Designing a nanobody against an Arcanobacterium DUF2314 protein

The starting design is a 123-residue nanobody (VHH) that rests all three of its CDR loops on a DUF2314 domain-containing protein from Arcanobacterium.

Target sequence, possibly one domain of the protein: MTSIETTHEWELWDAEELAVQLGGFTIPTPEERAAVQPGDIVKLVFGLTEPEGEIAAERMWVIVDGMDAAGYIGTLDSDPEYITSIEAGDEVRFDASHIIEVFDEAAYEAGSGGCGGNCNCSCGK

Starting nanobody: QLQLQESGPGLVKPSETLSLTCTVSGGSISSKYFAWGWIRQPPGKGLEWIGHIYYTGSTYYNPSLENRVTISVDTSKNQFSLKLSSVTAADTAVYYCARGIALALGPIYFDYRGQGTLVTVSS

Predicted starting complex, target first:
Amino acid sequence: MTSIETTHEWELWDAEELAVQLGGFTIPTPEERAAVQPGDIVKLVFGLTEPEGEIAAERMWVIVDGMDAAGYIGTLDSDPEYITSIEAGDEVRFDASHIIEVFDEAAYEAGSGGCGGNCNCSCGK
Amino acid sequence: QLQLQESGPGLVKPSETLSLTCTVSGGSISSKYFAWGWIRQPPGKGLEWIGHIYYTGSTYYNPSLENRVTISVDTSKNQFSLKLSSVTAADTAVYYCARGIALALGPIYFDYRGQGTLVTVSS
């Protein structure tokens, strides 16, 4: 399937393959990914099909709106920096295999006081 | 495991083309998860990113060098290369080839690099 209808600027990357390829890249357990429900927020990797610039992929948050037999339906909650064909508020279809992170309010609260967006701030050990 | 090895002439005359090859072993250059780059360090100066190439052949170059740089990939040999034309003494540096992780906000991050090769431009 290589028609214009299926040719996109981006594609979702498989989370387990990404973890294998990048070593040290951790993802939620299969149980955690399977437990995702409407109302949850998940992070997906939007890979450029023809990378050309500084990066090859963007990690963006998606609000899970529902699910059907084919998988999840969600709403893009992040503004892309490089991808131009999708914007915040647009529909994204995905499944558990694409989930690299599930927003965890408890973990967010426990960790948000530390490095914040600068987790490389040498918070140490 | 993954190893990158630079090869090419260590001495280049002004106005000529500097040409280097990086041989990748212990990993595949054809992965969509990585980019393959060249960086250099002139004597007594910091590292300067030259550019990188994806397995598709698409390239991204440092704007200050883009008019003189060509990076190519040869997937059949698991190699990629650098050509820098019209060299001057300012291009004397240790040149490194490197693997980049292009899944980040901001500049490309290189997680492996070769041992480096000194290229001297002699006037």
């Amino acid at each position: 399937m290589t028609s214009i209808e299926t040719t996109h600027e981006w594609e979702l990357w498989d989370a387990e393959e990404l973890a294998v390829q990048l070593g040290g890249f951790t993802i939620p357990t299969p149980e955690e990914r399977a437990a995702v429900q409407p109302g949850d927020i998940v992070k997906l990797v939007f890979g450029l099909t023809e990378p050309e610039g500084e990066i090859a992929a963007e990690r963006m948050w998606v609000i899970v709106d529902g699910m059907d037999a084919a998988g999840y339906i969600g709403t893009l909650d992040s503004d892309p920096e490089y991808i131009t064909s999708i914007e915040a508020g647009d529909e994204v279809r995905f499944d558990a295999s694409h989930i690299i992170e599930v927003f965890d309010e408890a973990a967010y609260e426990a960790g948000s006081g530390g490095c914040g967006g600068n987790c490389n701030c040498s918070c140490g050990k | 495991q993954l190893q990158l090895q630079e090869s090419g002439p260590g001495l280049v005359k002004p106005s000529e083309t500097l040409s280097l090859t990086c041989t990748v072993s212990g990993g595949s250059i054809s992965s969509k998860y990585f980019a393959w780059g060249w960086i250099r360090q002139p004597p007594g100066k910091g590292l300067e990113w030259i550019g990188h190439i994806y397995y598709t052949g698409s390239t991204y170059y440092n704007p200050s060098l883009e008019n003189r740089v060509t990076i190519s990939v040869d997937t059949s040999k698991n190699q990629f290369s650098l050509k820098l034309s019209s060299v001057t003494a300012a291009d004397t540096a240790v040149y490194y080839c490197a693997r980049g992780i292009a899944l980040a906000l901001g500049p490309i991050y290189f997680d492996y690099r070769g041992q480096g090769t000194l290229v001297t431009v002699s006037s």

Every structure and outcome here comes from computation, and no affinity has been measured. Numbering runs sequentially along each chain rather than following an antibody scheme, and residues belong to the nanobody unless identified as the target's.

In CDR1, Lys32 forms a salt bridge with target Glu11 and lies against target Trp13, while Tyr33 and Phe34 together cover target Trp13 and the helical residues Glu17, Leu18, Gln21 and Leu22. In CDR2, His52, Tyr54, Ser58 and Tyr60 line the target loop from Pro51 to Ile55, the first three hydrogen bonding to its backbone. In CDR3, Ile101 meets target Leu22, Ala102 shares a backbone hydrogen bond with target Ala56, and Leu103 sits against target Phe25, Ala57 and Arg59. This design is the current lead.

1. L105G, in CDR3, makes the nanobody far less likely to bind, by the model. Leu105 has no stable contact with the target, yet the glycine candidate cannot be placed reliably. The contacts do not explain this loss, and the starting design stays.

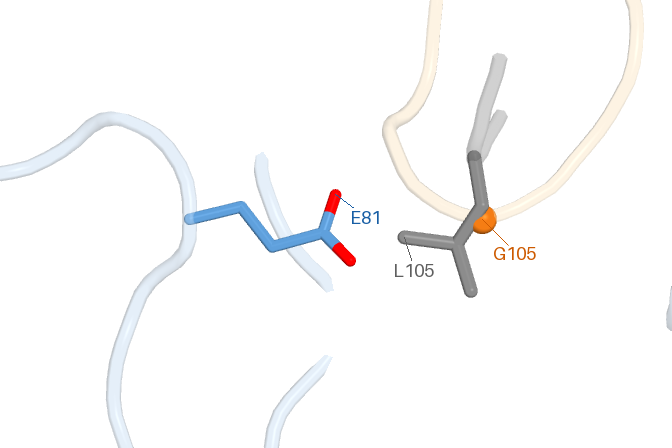
L105G near target Glu81, with the old side chain in gray, the new in orange and the target in blue. Here and below, any dashes link polar atoms that lie close in one sampled model; the text counts only contacts that most of the models share.

2. L103F, in CDR3, is computed to be unfavorable. Phenylalanine reaches the same target Phe25, Ala57 and Arg59 as leucine, and CDR3 gains contacts with target Trp13, Glu81 and Tyr82. However, Lys32 leaves target Trp13 and Tyr54 loses its bond to the backbone of target Ile55, suggesting that the larger ring shifts the whole nanobody.

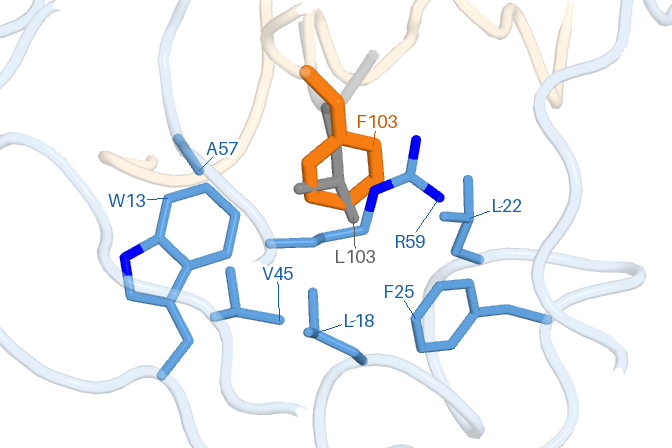
L103F among target Phe25, Val45, Ala57 and Arg59.

3. For Y60R+P107R, the predicted effect is strongly negative. In the current lead, Tyr60 of CDR2 lies on target Gly53 and Glu54, and Pro107 of CDR3 grazes that glutamate. Arginines might seem suited to an acidic neighbor, but no dependable complex emerges, and the two edits' effects cannot be separated.

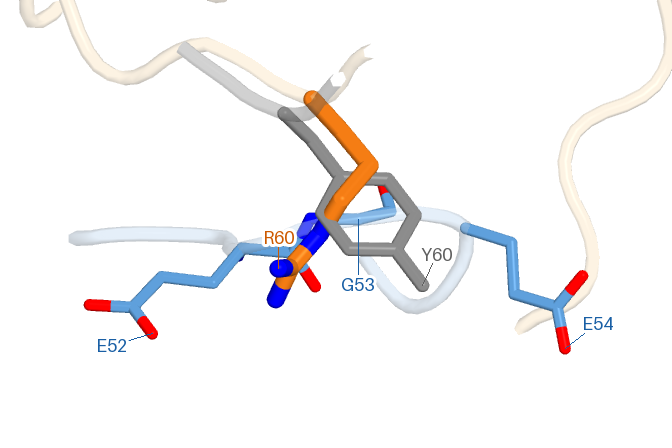
Y60R beside target Glu52, Gly53 and Glu54.

4. S31Q+Y54R is computed to be highly unfavorable. Ser31 of CDR1 only brushes target Gln21, whereas Tyr54 rests on target Pro51 and Glu52 and bonds to the backbone of target Gly53 and Ile55. The candidate has no clear binding position. Losing the tyrosine is the likelier cause, though neither edit is tested alone.

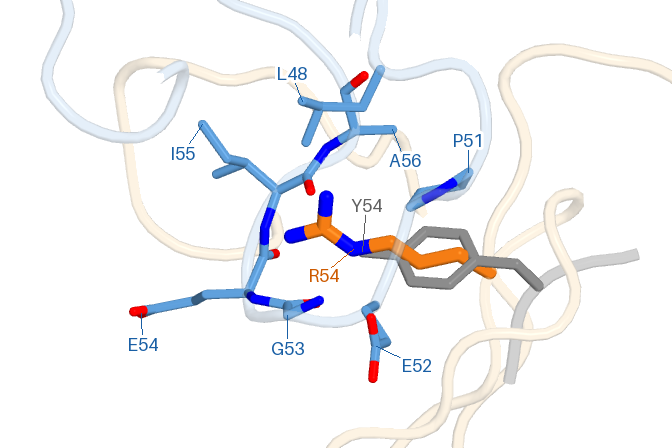
Y54R laid onto the earlier design's pose, along the target loop from Pro51 to Ala56.

5. S58G, in CDR2, makes the nanobody more likely to bind, by the model. Serine bonds to the backbone of target Pro51 and leans on target Glu52, while glycine only skims both. Contacts alone do not explain the gain; glycine may relieve crowding or allow an easier turn in CDR2. This candidate becomes the current lead.

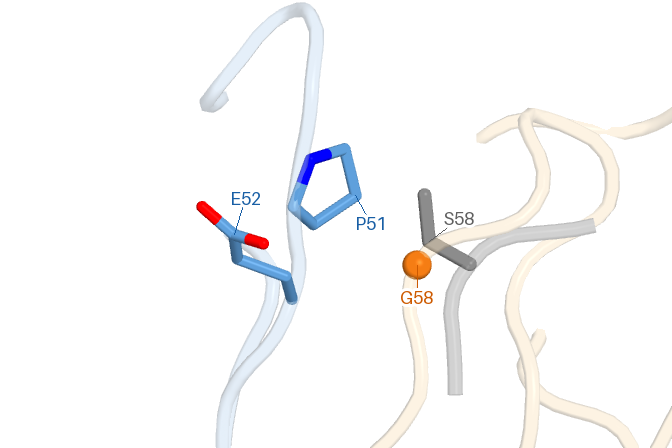
S58G next to target Pro51 and Glu52.

6. K32Q+Y33G, in CDR1, has a large negative predicted effect. Glutamine lacks the charge that pairs Lys32 with target Glu11, and glycine removes the ring spanning target Trp13, Glu17, Leu18 and Gln21. The model finds no trustworthy placement, plausibly because CDR1 loses both holds at once.

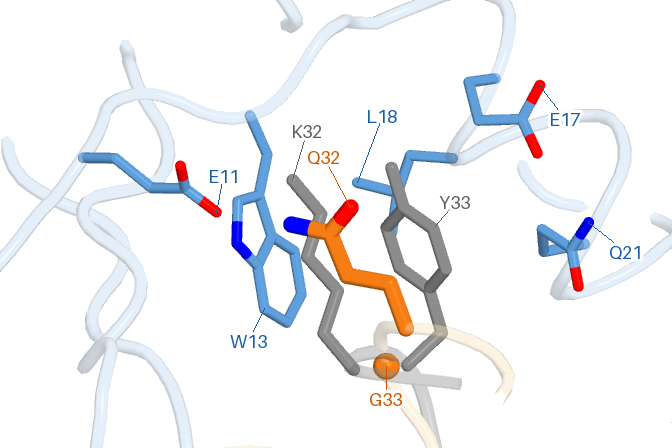
K32Q+Y33G laid onto the earlier design's pose, with target Glu11, Trp13, Glu17, Leu18 and Gln21.

7. With H52F+Y54L, in CDR2, binding is far less likely, by the model. In the current lead, His52 bonds to the backbone of target Gly53, and Tyr54 to that of target Gly53 and Glu54. Neither replacement side chain can hydrogen bond, which may be why the candidate's position becomes uncertain: exposed backbone generally needs a polar partner when covered.

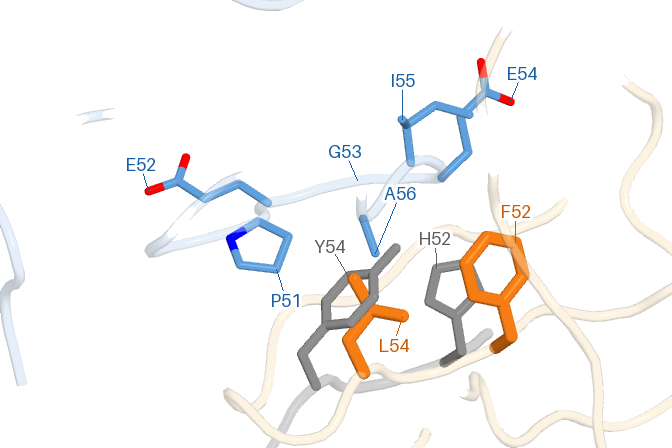
H52F+Y54L along the target loop from Pro51 to Ala56.

8. The predicted effect of Y60F+A102Y is negative. Phe60 keeps tyrosine's contacts with target Gly53 and Glu54. Tyr102 spreads over target Ile55, Ala56 and Ala57, trading alanine's backbone bond with target Ala56 for a bond to the backbone of target Ala57. Ala104 reaches target Arg59, but Leu103 leaves target Leu18 and Phe25, and His52 leaves target Glu54. The added bulk may pry Leu103 from its site.

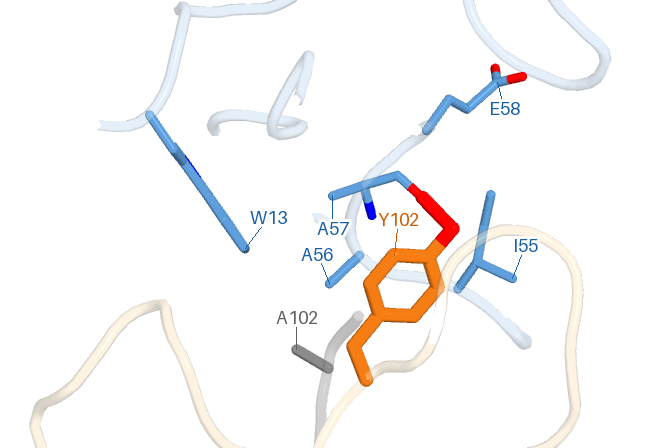
A102Y beside target Ile55, Ala56 and Ala57.

9. K32R+Y54S is computed to be very unfavorable. Arginine keeps the positive charge that faces target Glu11, but serine is probably too short to replace tyrosine against target Pro51, Glu52 and Ala56 or to reach the loop's backbone. No reliable complex is predicted, and either edit could be responsible.

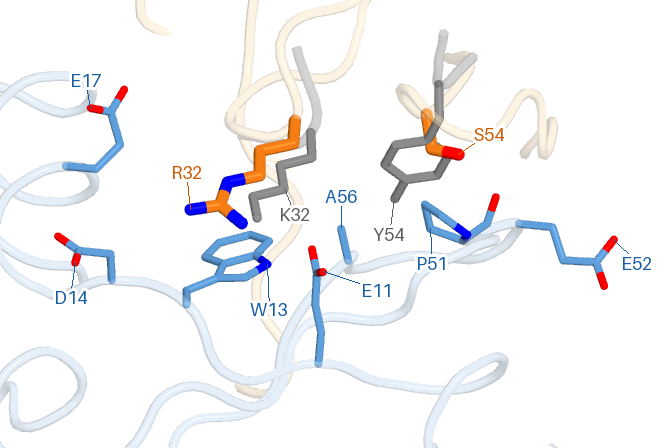
K32R+Y54S laid onto the earlier design's pose, with target Glu11, Trp13, Pro51, Glu52 and Ala56.

10. P107N, in CDR3, has an essentially neutral predicted effect. Proline makes no lasting target contact in the current lead, and asparagine only just reaches target Glu54. The S58G design remains the current lead.

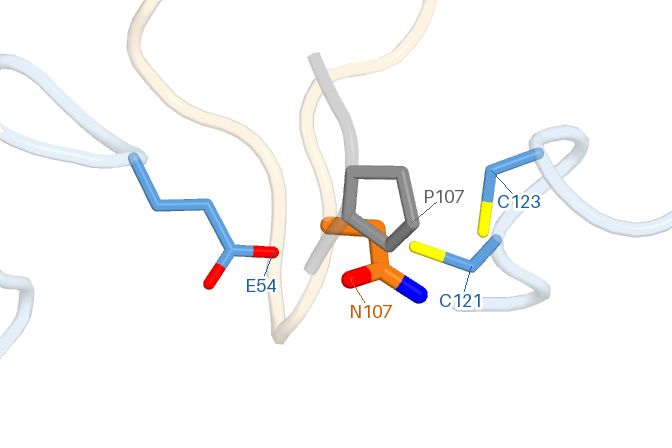
P107N with target Glu54, Cys121 and Cys123.

11. I29L+K32R, in CDR1, leaves the nanobody much less likely to bind, by the model. Neither residue at position 29 steadily touches the target, and Arg32 retains both the salt bridge with target Glu11 and the contact with target Trp13. The contacts offer no explanation; altered packing within the nanobody or arginine's broader tip could each matter.

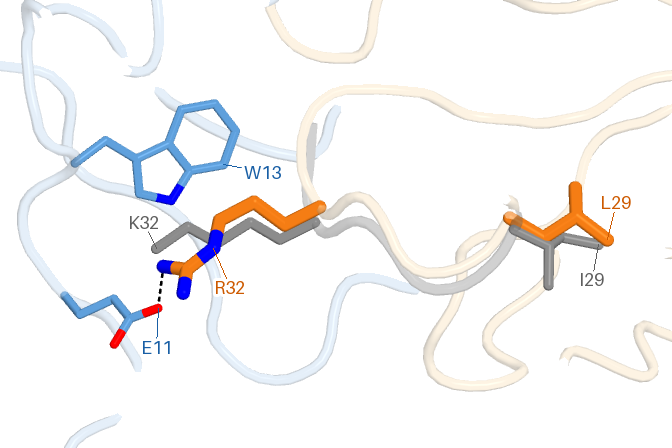
I29L+K32R with target Glu11 and Trp13.

12. P107N+I108K, in CDR3, is computed to be favorable. Ile108 lightly touches target Glu54, neither new residue holds a steady contact, and Leu103 loses one with target Val45, so direct contacts do not account for the gain. Since P107N alone is neutral, the lysine appears to matter, alone or with the asparagine, perhaps through longer-range attraction to the acidic loop. Both edits join S58G in the current lead.

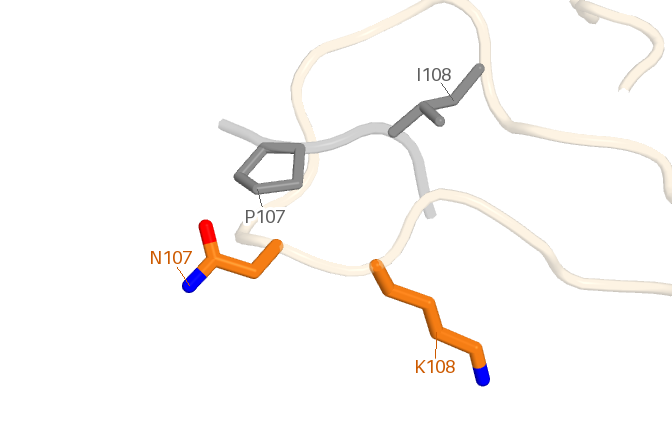
P107N+I108K, with the old binder laid onto the new pose and no target residue close enough to draw.

13. K32V, in CDR1, has a negative predicted effect. Valine still lies against target Trp13 but cannot form the salt bridge with target Glu11, and Leu103 also loses contact with target Ala57. This single edit suggests that lysine's charge and reach add something that hydrophobic contact cannot replace.

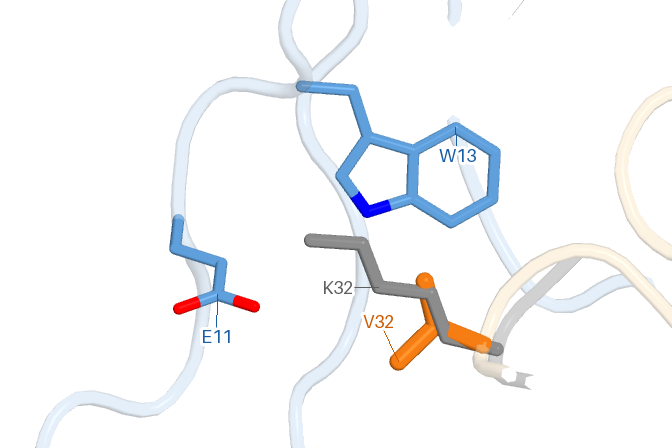
K32V beside target Glu11 and Trp13.

14. With Y33F+A104L, the nanobody is about as likely to bind as before, by the model. Phe33 still covers target Trp13, Glu17, Leu18 and Gln21, but lacks tyrosine's hydrogen bond to that glutamate. Position 104 exchanges a glancing contact with target Ile55 for one with target Arg59, and Ala102 loses its backbone bond to target Ala56. The ring at 33 seems to matter more than its hydroxyl. Neither edit is kept.

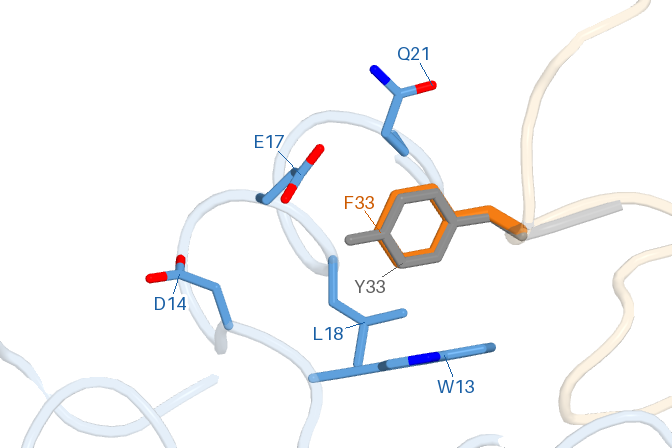
Y33F against target Trp13, Glu17, Leu18 and Gln21.

15. For A104I+L105G, in CDR3, the predicted effect is positive. Ile104 brushes target Ile55 as alanine does, and Gly105 comes just within reach of target Glu54 and Ile55. Nearby, Asn107 now rests on target Glu54 and hydrogen bonds to it, while Lys108 forms a salt bridge with it. The pair may reshape CDR3 to bring those side chains in. L105G alone is strongly unfavorable in the starting design, so its effect appears to depend on Ile104, the earlier edits or both. This candidate becomes the current lead.

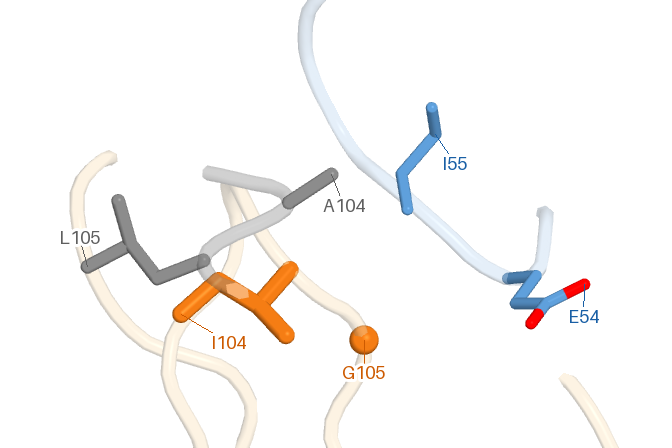
A104I+L105G near target Glu54 and Ile55, with the old binder laid onto the new pose.

16. Y60R+L103Y is computed to be strongly unfavorable. Arg60 keeps the contacts with target Gly53 and Glu54 and adds a salt bridge to the latter. Tyr103, however, abandons target Phe25 and Arg59 to lie on target Glu54 and Ile55, making backbone bonds with target Glu54, Ala56 and Ala57. Asn107 also stops resting on target Glu54. The new polar bonds apparently cannot make up for vacating leucine's site, though Arg60 may share the blame.

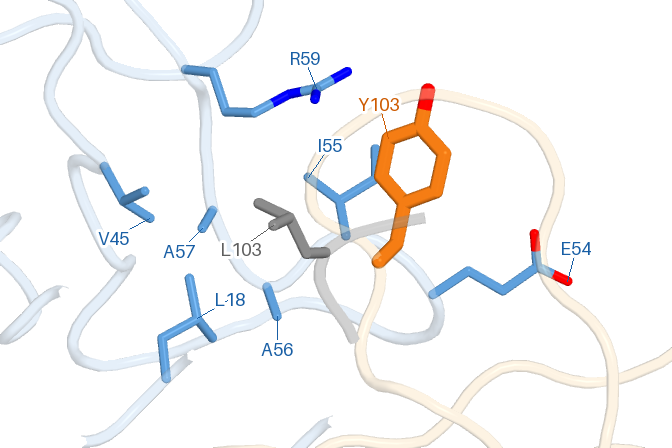
L103Y with target Glu54, Ile55, Ala56, Ala57 and Arg59.

The best design overall is candidate 15, which carries S58G+A104I+L105G+P107N+I108K. By the model, it is far more likely to bind than the starting design, and its interface is predicted with confidence.

Final nanobody: QLQLQESGPGLVKPSETLSLTCTVSGGSISSKYFAWGWIRQPPGKGLEWIGHIYYTGGTYYNPSLENRVTISVDTSKNQFSLKLSSVTAADTAVYYCARGIALIGGNKYFDYRGQGTLVTVSS

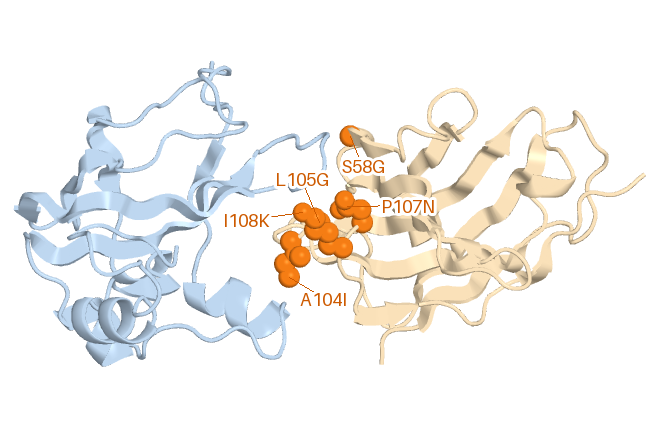
The final complex, with the target in pale blue, the binder in pale orange and side chains that differ from the start as orange spheres.

The predictions favor a binder that holds this target with all three loops. In CDR1, they favor lysine at 32 for target Glu11 and Trp13, and an aromatic ring at 33 against the target helix, with Phe34 alongside. In CDR2, they favor keeping His52 and Tyr54, whose polar rings bond to the target loop's backbone, along with Tyr60 over target Gly53 and Glu54 and glycine at 58. In CDR3, Ile101 covers target Leu22, and the preferred pattern is a small Ala102 against the backbone of target Ala56, followed by leucine at 103 on target Phe25, Ala57 and Arg59. With Ile104 and Gly105 in place, polar Asn107 and positive Lys108 engage target Glu54.

The predictions argue against an aromatic ring at 103, valine at 32, and glycine at 105 as a lone edit. Candidates that replace Tyr54, strip the ring from 33, enlarge 102, or put arginine at 32 or 60 also fare poorly, although that evidence comes only from paired edits.